# Reviewing mutations in a minibinder against C signal

The target is C signal.

Target sequence: MKLNKKVLLIGGTSGIGKALLERMLEDNKVEQIFATYHRRQPITNHPYTEDPDVKEPDTKATNAGTENTDTKDKVVWVTMDVTSEPSIKQAIDAIGNQAEHIDWIINAVGLLHNESHQPEKAVRQLDPDFFIENMRVNALPSLLIAKHIKPLLQARLKSSRPSETDPAIYATISARVGSISDNRLGGWYSYRMSKAALNMGMKTLAIEWQRSLKNICVAVMQPGTVDTPLSKPFQANVPDEKLFQPQQCADSLLTVLSQLTAEDTGCFVDWAGKPIDW

Starting binder sequence: MSFAERYAEFQREANALRRRSLAEVDAGRDPGDVLDEAAERLYDINWRVFGGDPDLLHLAADHAELLERQVAER

Predicted starting complex, target first:
């Protein structure tokens, strides 16, 4: 069995973040989850981002399957506004008062649209403030978190015998639409650029941390909702086994994360563990 | 609505858009204008059917590429 894990989950109340939380609550290898929330996060209709009007969950009400006695005690909720460095620092300081180290960090916060703007369909719709908002929410926070969390990752190295096959994980949810080489449709300038910036930032962090923080994997992840047959892009039907529910996507992502090694640091991979071109 | 039902709706609407777009080119509309409009319309379909899900945008890209090839063949 792998060692019990302490996880920091940024964005645990909606979308893929909520699905990841629910799955990890049922996993007996997960010892503790620090899950973040913020009352006014922007939303999408996608599994990893939903309603920004998020209330603090009732952790006493959960009965996650058959492990009734341990699921509600695993979660510590922490407020974090990912657009505020003081808020990030305060949240990480609070986590450090309760845990000596962190094994996995998963950032699931993202923004696609706001109340005033949908993703751009053409360059004529580009709005400078909406572009900057995408950068502030999607790209910069993962690096600000890295800036403050490093001591809790270093403490892991002091408290355990590191193994390249069981690294610390810093994963962030990106998107295939942030791949420059995979961009075929155009449009969505703010979102695509913010995810491409995230990809570059995380790759750069992986290179830096290879020198200064041993036995870690920095990964950029593409979630998925369907495994589309290659020969049927224009047909109306899809076999049922190709459709992902948010829980199945979360299971696939967690499986990939559990298989990453320190040599994989700086990867961009999908939910099946397949590399994605930058 | 189930995801399978949403997927079927997307494919039906995107196929109908592609057929209408080809007919407009055959009727003498500028192909560049038709292709630009179709790309925007595919985003509208993705938004309405999938809520703008970025993980499904490749479906729109596949339709746009097919349309571009079919326009080029004319």
């Amino acid at each position: 069995m792998k060692l019990n894990k302490k996880v920091l989950l940024i964005g645990g109340t909606s979308g893929i973040g909520k699905a990841l939380l629910e799955r990890m609550l049922e996993d007996n290898k997960v010892e503790q989850i620090f899950a973040t929330y913020h009352r006014r996060q922007p939303i999408t209709n996608h599994p990893y981002t939903e309603d920004p009007d998020v209330k603090e969950p009732d952790t006493k009400a959960t009965n996650a399957g058959t492990e009734n006695t341990d699921t509600k005690d695993k979660v510590v909720w922490v407020t974090m506004d990912v657009t505020s460095e003081p808020s990030i620092k305060q949240a990480i300081d609070a986590i450090g008062n309760q845990a000596e180290h962190i094994d996995w960090i998963i950032n699931a916060v993202g923004l696609l649209h706001n109340e005033s703007h949908q993703p751009e369909k053409a360059v004529r719709q580009l709005d400078p403030d909406f572009f900057i908002e995408n950068m502030r929410v999607n790209a910069l926070p993962s690096l600000l978190i890295a800036k403050h969390i490093k001591p809790l990752l270093q403490a892991r190295l002091k408290s355990s015998r590191p193994s390249e096959t069981d690294p610390a994980i810093y994963a962030t949810i990106s998107a295939r639409v942030g791949s420059i080489s995979d961009n075929r449709l155009g449009g969505w300038y703010s979102y695509r650029m913010s995810k491409a910036a995230l990809n570059m930032g995380m790759k750069t962090l992986a290179i830096e941390w290879q020198r200064s923080l041993k036995n870690i994997c920095v990964a950029v992840m593409q979630p998925g909702t369907v495994d589309t047959p290659l020969s049927k892009p224009f047909q109306a039907n899809v076999p049922d086994e190709k459709l992902f529910q948010p829980q199945q996507c979360a299971d696939s992502l967690l499986t990939v994360l559990s298989q990453l090694t320190a040599e994989d640091t700086g990867c961009f991979v999908d939910w099946a563990g397949k590399p994605i071109d930058w | 609505m189930s995801f399978a039902e949403r997927y079927a709706e997307f494919q039906r609407e995107a196929n109908a858009l592609r057929r209408r777009s080809l007919a407009e080119v055959d009727a003498g509309r500028d192909p560049g204008d038709v292709l630009d409009e179709a790309a925007e319309r595919l985003y509208d379909i993705n938004w309405r059917v999938f809520g703008g899900d970025p993980d499904l945008l490749h479906l729109a890209a596949d339709h746009a590429e097919l349309l571009e090839r079919q326009v080029a063949e004319r």

The structures and the effects on binding described here are all computed, so treat them as plausible estimates rather than measurements.

## 1. E40D/L57F

Against the starting binder, the first incumbent, E40D/L57F is expected to hurt. In the incumbent, E40 on helix 2 rests against target K121 and forms a salt bridge with R124, while L57 on helix 3 nestles among target V177, L185 and W188. The mutant cannot be placed reliably, so its contacts are unknown. Aspartate may be too short or phenylalanine too bulky, but the two effects cannot be separated.

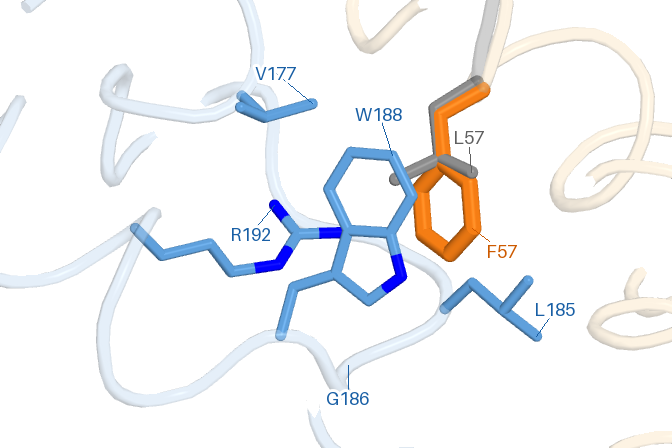
L57F near target V177, L185 and W188, with the old side chain in gray, the new one in orange and target residues in blue. Here and below, any dashes link polar atoms that lie close in one sampled model; only those that persist from model to model count as bonds in the text.

## 2. A39V/Y43F/F50L

These three helix 2 mutations, A39V/Y43F/F50L, are computed to be favorable, and the mutant becomes the incumbent. Binder Y43 lies across target K121 and the L185–W188 loop, hydrogen bonding to R192 and the G186 backbone. F43 gives up both bonds but keeps most of the packing, which suggests that the ring matters more than the hydroxyl.

Binder position 39 only grazes target L185 before and after, and position 50 has no consistent contact. On helix 1, F3 and Y7 gain contact with target P239, and F3 also with E241, while their respective contacts with V226 and A236 disappear. No one mutation can take the credit.

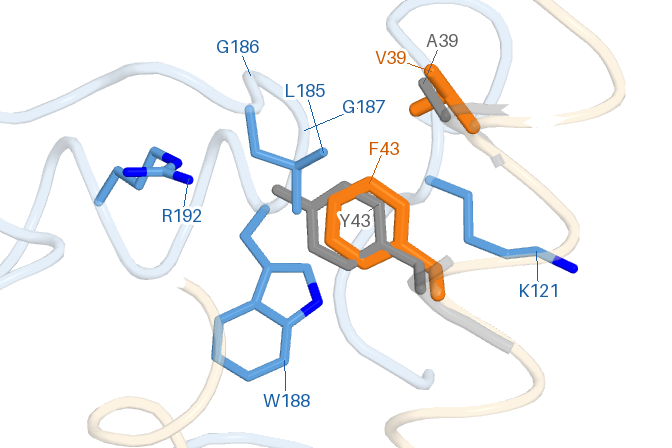
Y43F and A39V with target K121, the L185–W188 loop and R192.

## 3. D44S/W47I/A60L

D44S/W47I/A60L is expected to hurt badly, and the incumbent stays. On helix 2, S44 offers target K121 a hydrogen bond where D44 made a salt bridge. The broad ring of binder W47 covers target H113, Q118 and P119, whereas I47 merely brushes Q118 and K121. Binder F3 also loses target P239 and E241. The larger L60 on helix 3 does gain packing against target L185, but this apparently cannot offset the losses.

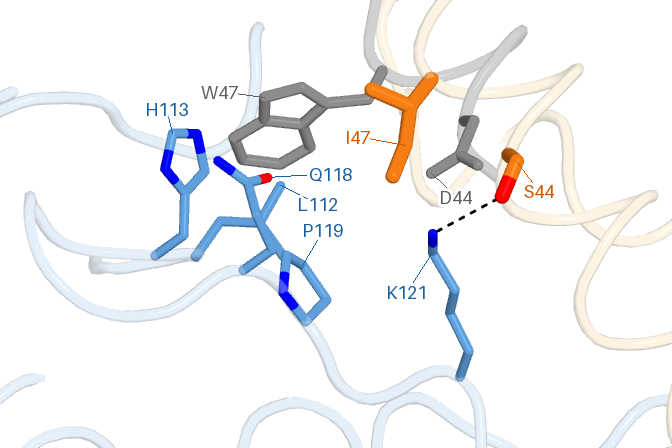
W47I and D44S beside target H113, Q118, P119 and K121.

## 4. D55N/H58Y

On helix 3, D55N/H58Y is computed to be favorable, giving a new incumbent. Binder N55 keeps the hydrogen bond to target Q222, trades a backbone bond with G224 for one with P223, and loses contact with T225. Unlike aspartate, asparagine can donate a hydrogen bond to a backbone carbonyl, and it carries no charge to bury. Binder Y58 reaches target T228, where H58 had only glancing contacts. Either mutation, or both, could account for the gain.

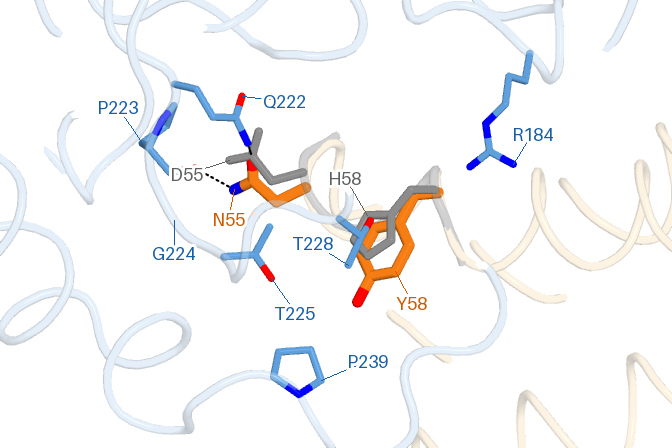
D55N and H58Y near target Q222, P223, G224, T225 and T228.

## 5. F43R/D62S

F43R/D62S is computed to be strongly unfavorable and is dropped. Binder R43 hydrogen bonds to the backbone of target K121, L185 and G186, but loses the ring's contact with W188 and brings a positive charge alongside K121. On helix 3, S62 replaces the salt bridge to target R184 with a hydrogen bond to the L230 backbone. The added hydrogen bonds seem a poor exchange for aromatic packing and a charge pair.

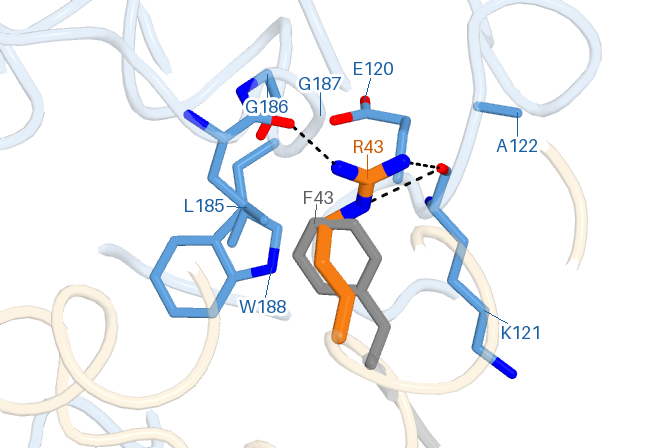
F43R beside target K121, L185, G186 and W188.

## 6. F3M/E40V/A61L

With one mutation in each helix, F3M/E40V/A61L is expected to hurt severely, leaving the incumbent in place. In the incumbent, F3 lies against target P239 and F244, E40 pairs with target R124, and the small A61 sits against target R184 and L185. The mutant has no trustworthy placement. Losing a ring, removing a charge and crowding a close contact are all possible causes.

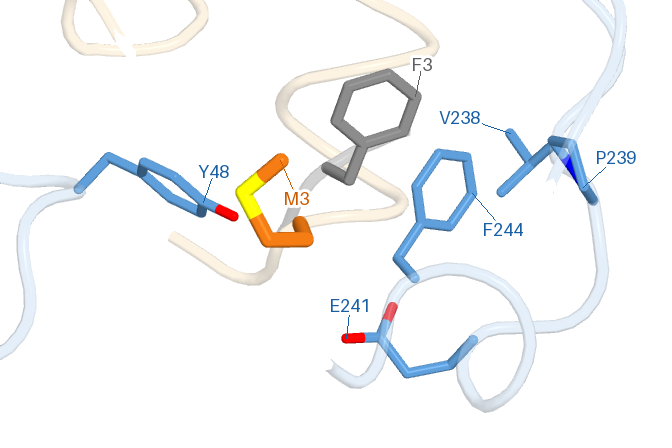
F3M near target V238, P239, E241 and F244.

## 7. D62L

Alone, D62L is computed to be unfavorable, so the aspartate stays. Leucine finds nonpolar contacts with target L230 and P233, but the salt bridge to R184 goes, as does binder A61's contact with that arginine. This single mutation is good evidence that a charge partner for target R184 is worth more here than the added packing.

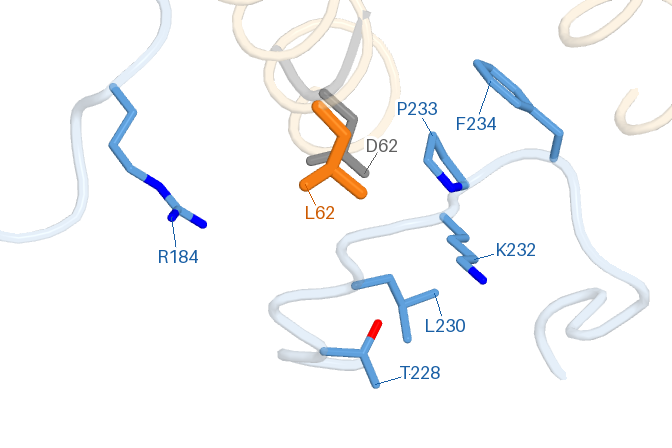
D62L among target R184, L230 and P233.

## 8. L57V/A61S

The helix 3 pair L57V/A61S is expected to hurt and is not kept. The shorter V57 still touches target V177 and W188, and the more polar S61 still touches target R184, but both lose L185. Binder V39 now packs against that leucine, apparently without making up the difference. The result suggests that target L185 needs nonpolar cover from helix 3.

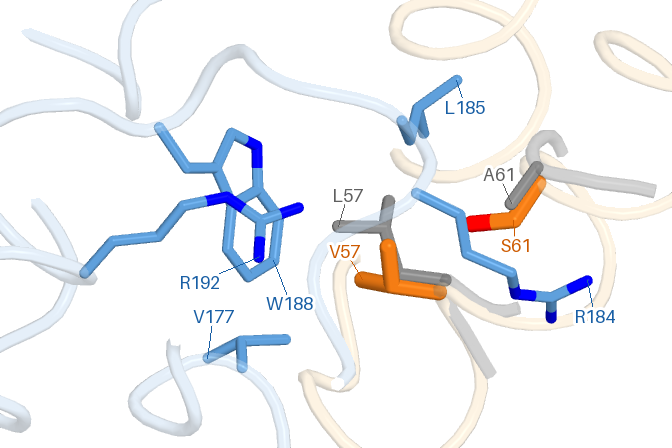
L57V and A61S with target V177, R184, L185 and W188.

## 9. F43H/N55D/Y58H

F43H/N55D/Y58H, which restores two starting residues, is computed to be unfavorable, and the incumbent holds. Binder H43 gains a hydrogen bond to the backbone of target G186 but loses packing on G187. D55 keeps target Q222 while its backbone partner switches from P223 to G224, and H58 no longer reaches target T228. This agrees with mutant 4, although the histidine at 43 may share the blame.

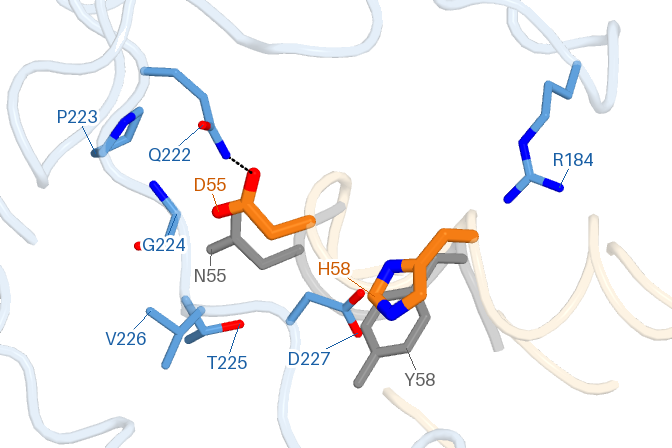
N55D and Y58H near target Q222, P223, G224 and D227.

## 10. N46H

N46H on helix 2 is expected to help, and this mutant takes over as the incumbent. Asparagine only skims target W188, whereas the histidine ring packs against it. No other contact changes, so the likely benefit is fuller coverage of a tryptophan that binder F43, P54 and L57 already touch.

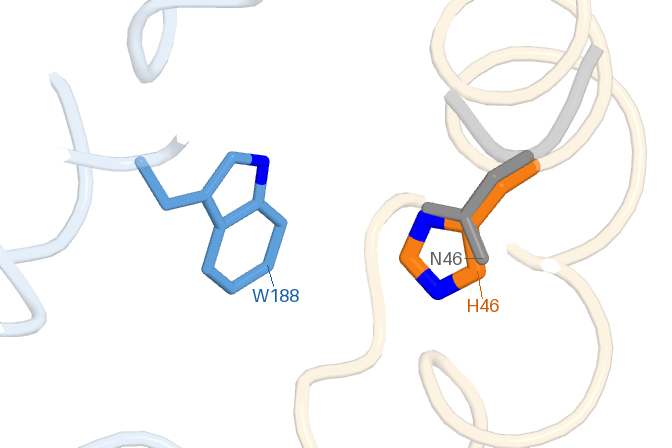
N46H beside target W188.

## 11. P54F

The single mutation P54F is computed to be unfavorable, so proline is retained. Early in helix 3, P54 fits against target L112, W188 and Y191. Phenylalanine keeps the last two and adds A175, V177 and P223, but loses L112, and binder E65 stops packing against target R184. The broader contacts do not explain the result. Proline's rigidity may help set the start of the helix, or the large ring may displace it.

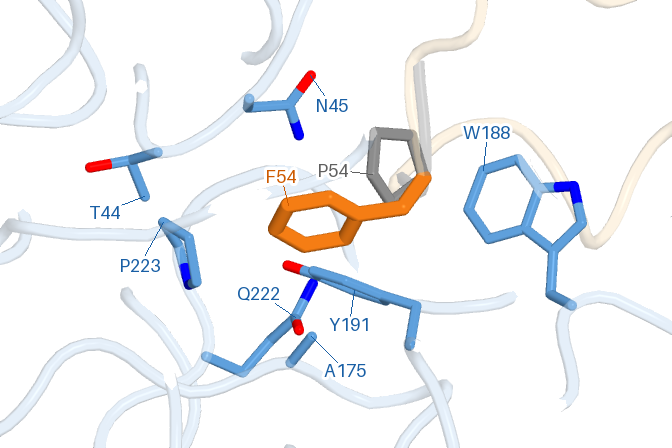
P54F among target A175, W188, Y191 and P223.

## 12. V39L/D62L

V39L/D62L is expected to hurt, and neither mutation is adopted. Binder L39 turns a marginal contact with target L185 into real packing. As in mutant 7, however, L62 exchanges the salt bridge to target R184 for L230 and P233, and binder A61 loses R184 too. Binder F3 also leaves target V238. The missing salt bridge is the likeliest cause, and L39 does not rescue it.

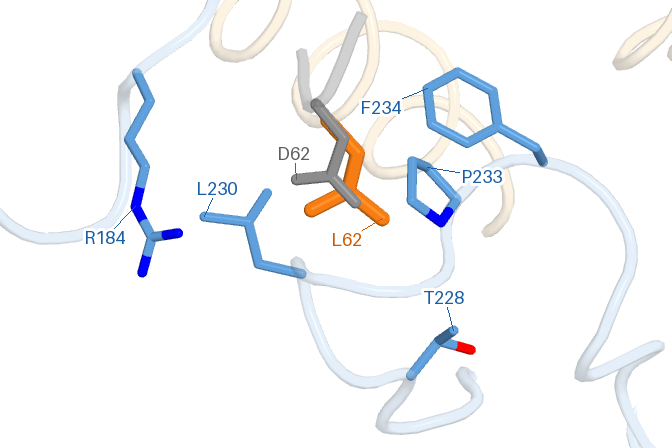
D62L with target R184, L230, P233 and F234.

## 13. A4E

On helix 1, A4E is computed to be roughly neutral, and the incumbent is unchanged. Glutamate reaches target V238, which alanine hardly touches, but finds no charge partner. A little more contact at this position seems to count for little.

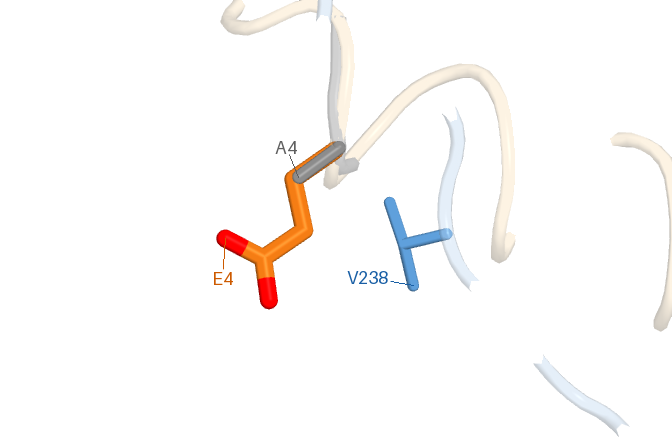
A4E beside target V238.

## 14. Y7H/F43H

Y7H/F43H is expected to hurt and is set aside. On helix 1, H7 keeps the tyrosine's contacts with target V238 and P239. Binder H43 keeps target K121 and L185 but loses G187 and W188. Together with mutant 9, this hints that a smaller, more polar ring covers the loop less well, though neither mutant tests F43H alone.

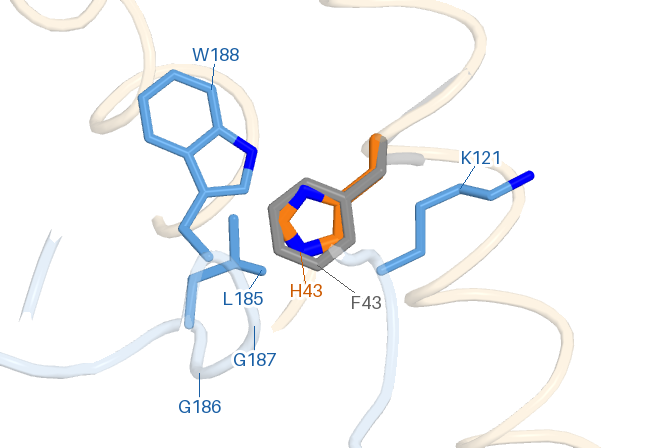
F43H near target K121, L185, G187 and W188.

## The resulting design and what the target wants

Mutant 10 is the best overall, carrying A39V/Y43F/N46H/F50L/D55N/H58Y. It is computed to be far more favorable than the start, with a confidently predicted interface.

Final binder sequence: MSFAERYAEFQREANALRRRSLAEVDAGRDPGDVLDEAVERLFDIHWRVLGGDPNLLYLAADHAELLERQVAER

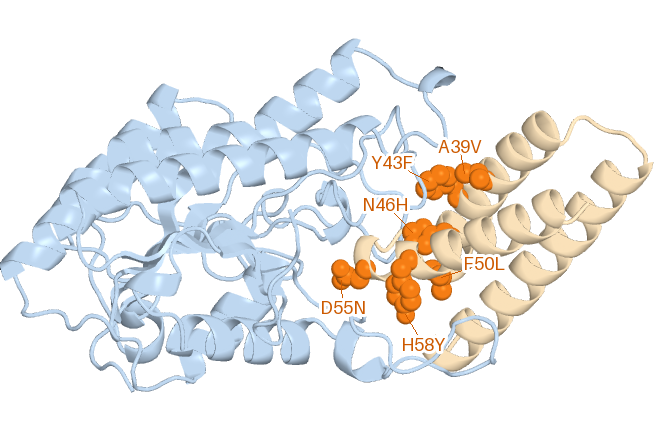
The whole final complex, with the target in pale blue, the binder in pale orange and side chains that differ from the start as orange spheres.

The predictions favor close, mostly nonpolar coverage of target L185 and W188. On the binder, that means phenylalanine at 43, histidine at 46, proline at 54, leucine at 57 and alanine at 61. Binder W47 supplies a broad ring for target H113, Q118 and P119, and also touches the target's own H46. Binder F3, Y7 and L56 cover the target's V238–F244 stretch.

The target's basic residues call for acidic partners: binder E40 for R124, D44 for K121, and D62 and E65 for R184. Binder N55 suits target Q222 and the neighboring backbone. It is favored together with Y58, whose contact with target T228 is not evident in the final model.

The clearest things to avoid are leucine at binder position 62 and phenylalanine at 54, each computed to be unfavorable alone. Combined mutations also argue, less directly, against arginine or histidine at 43, smaller side chains at 47 or 57, and removing the acids at 40 or 44. In these predictions, new contacts tend not to repay the loss of a salt bridge or a well-seated ring.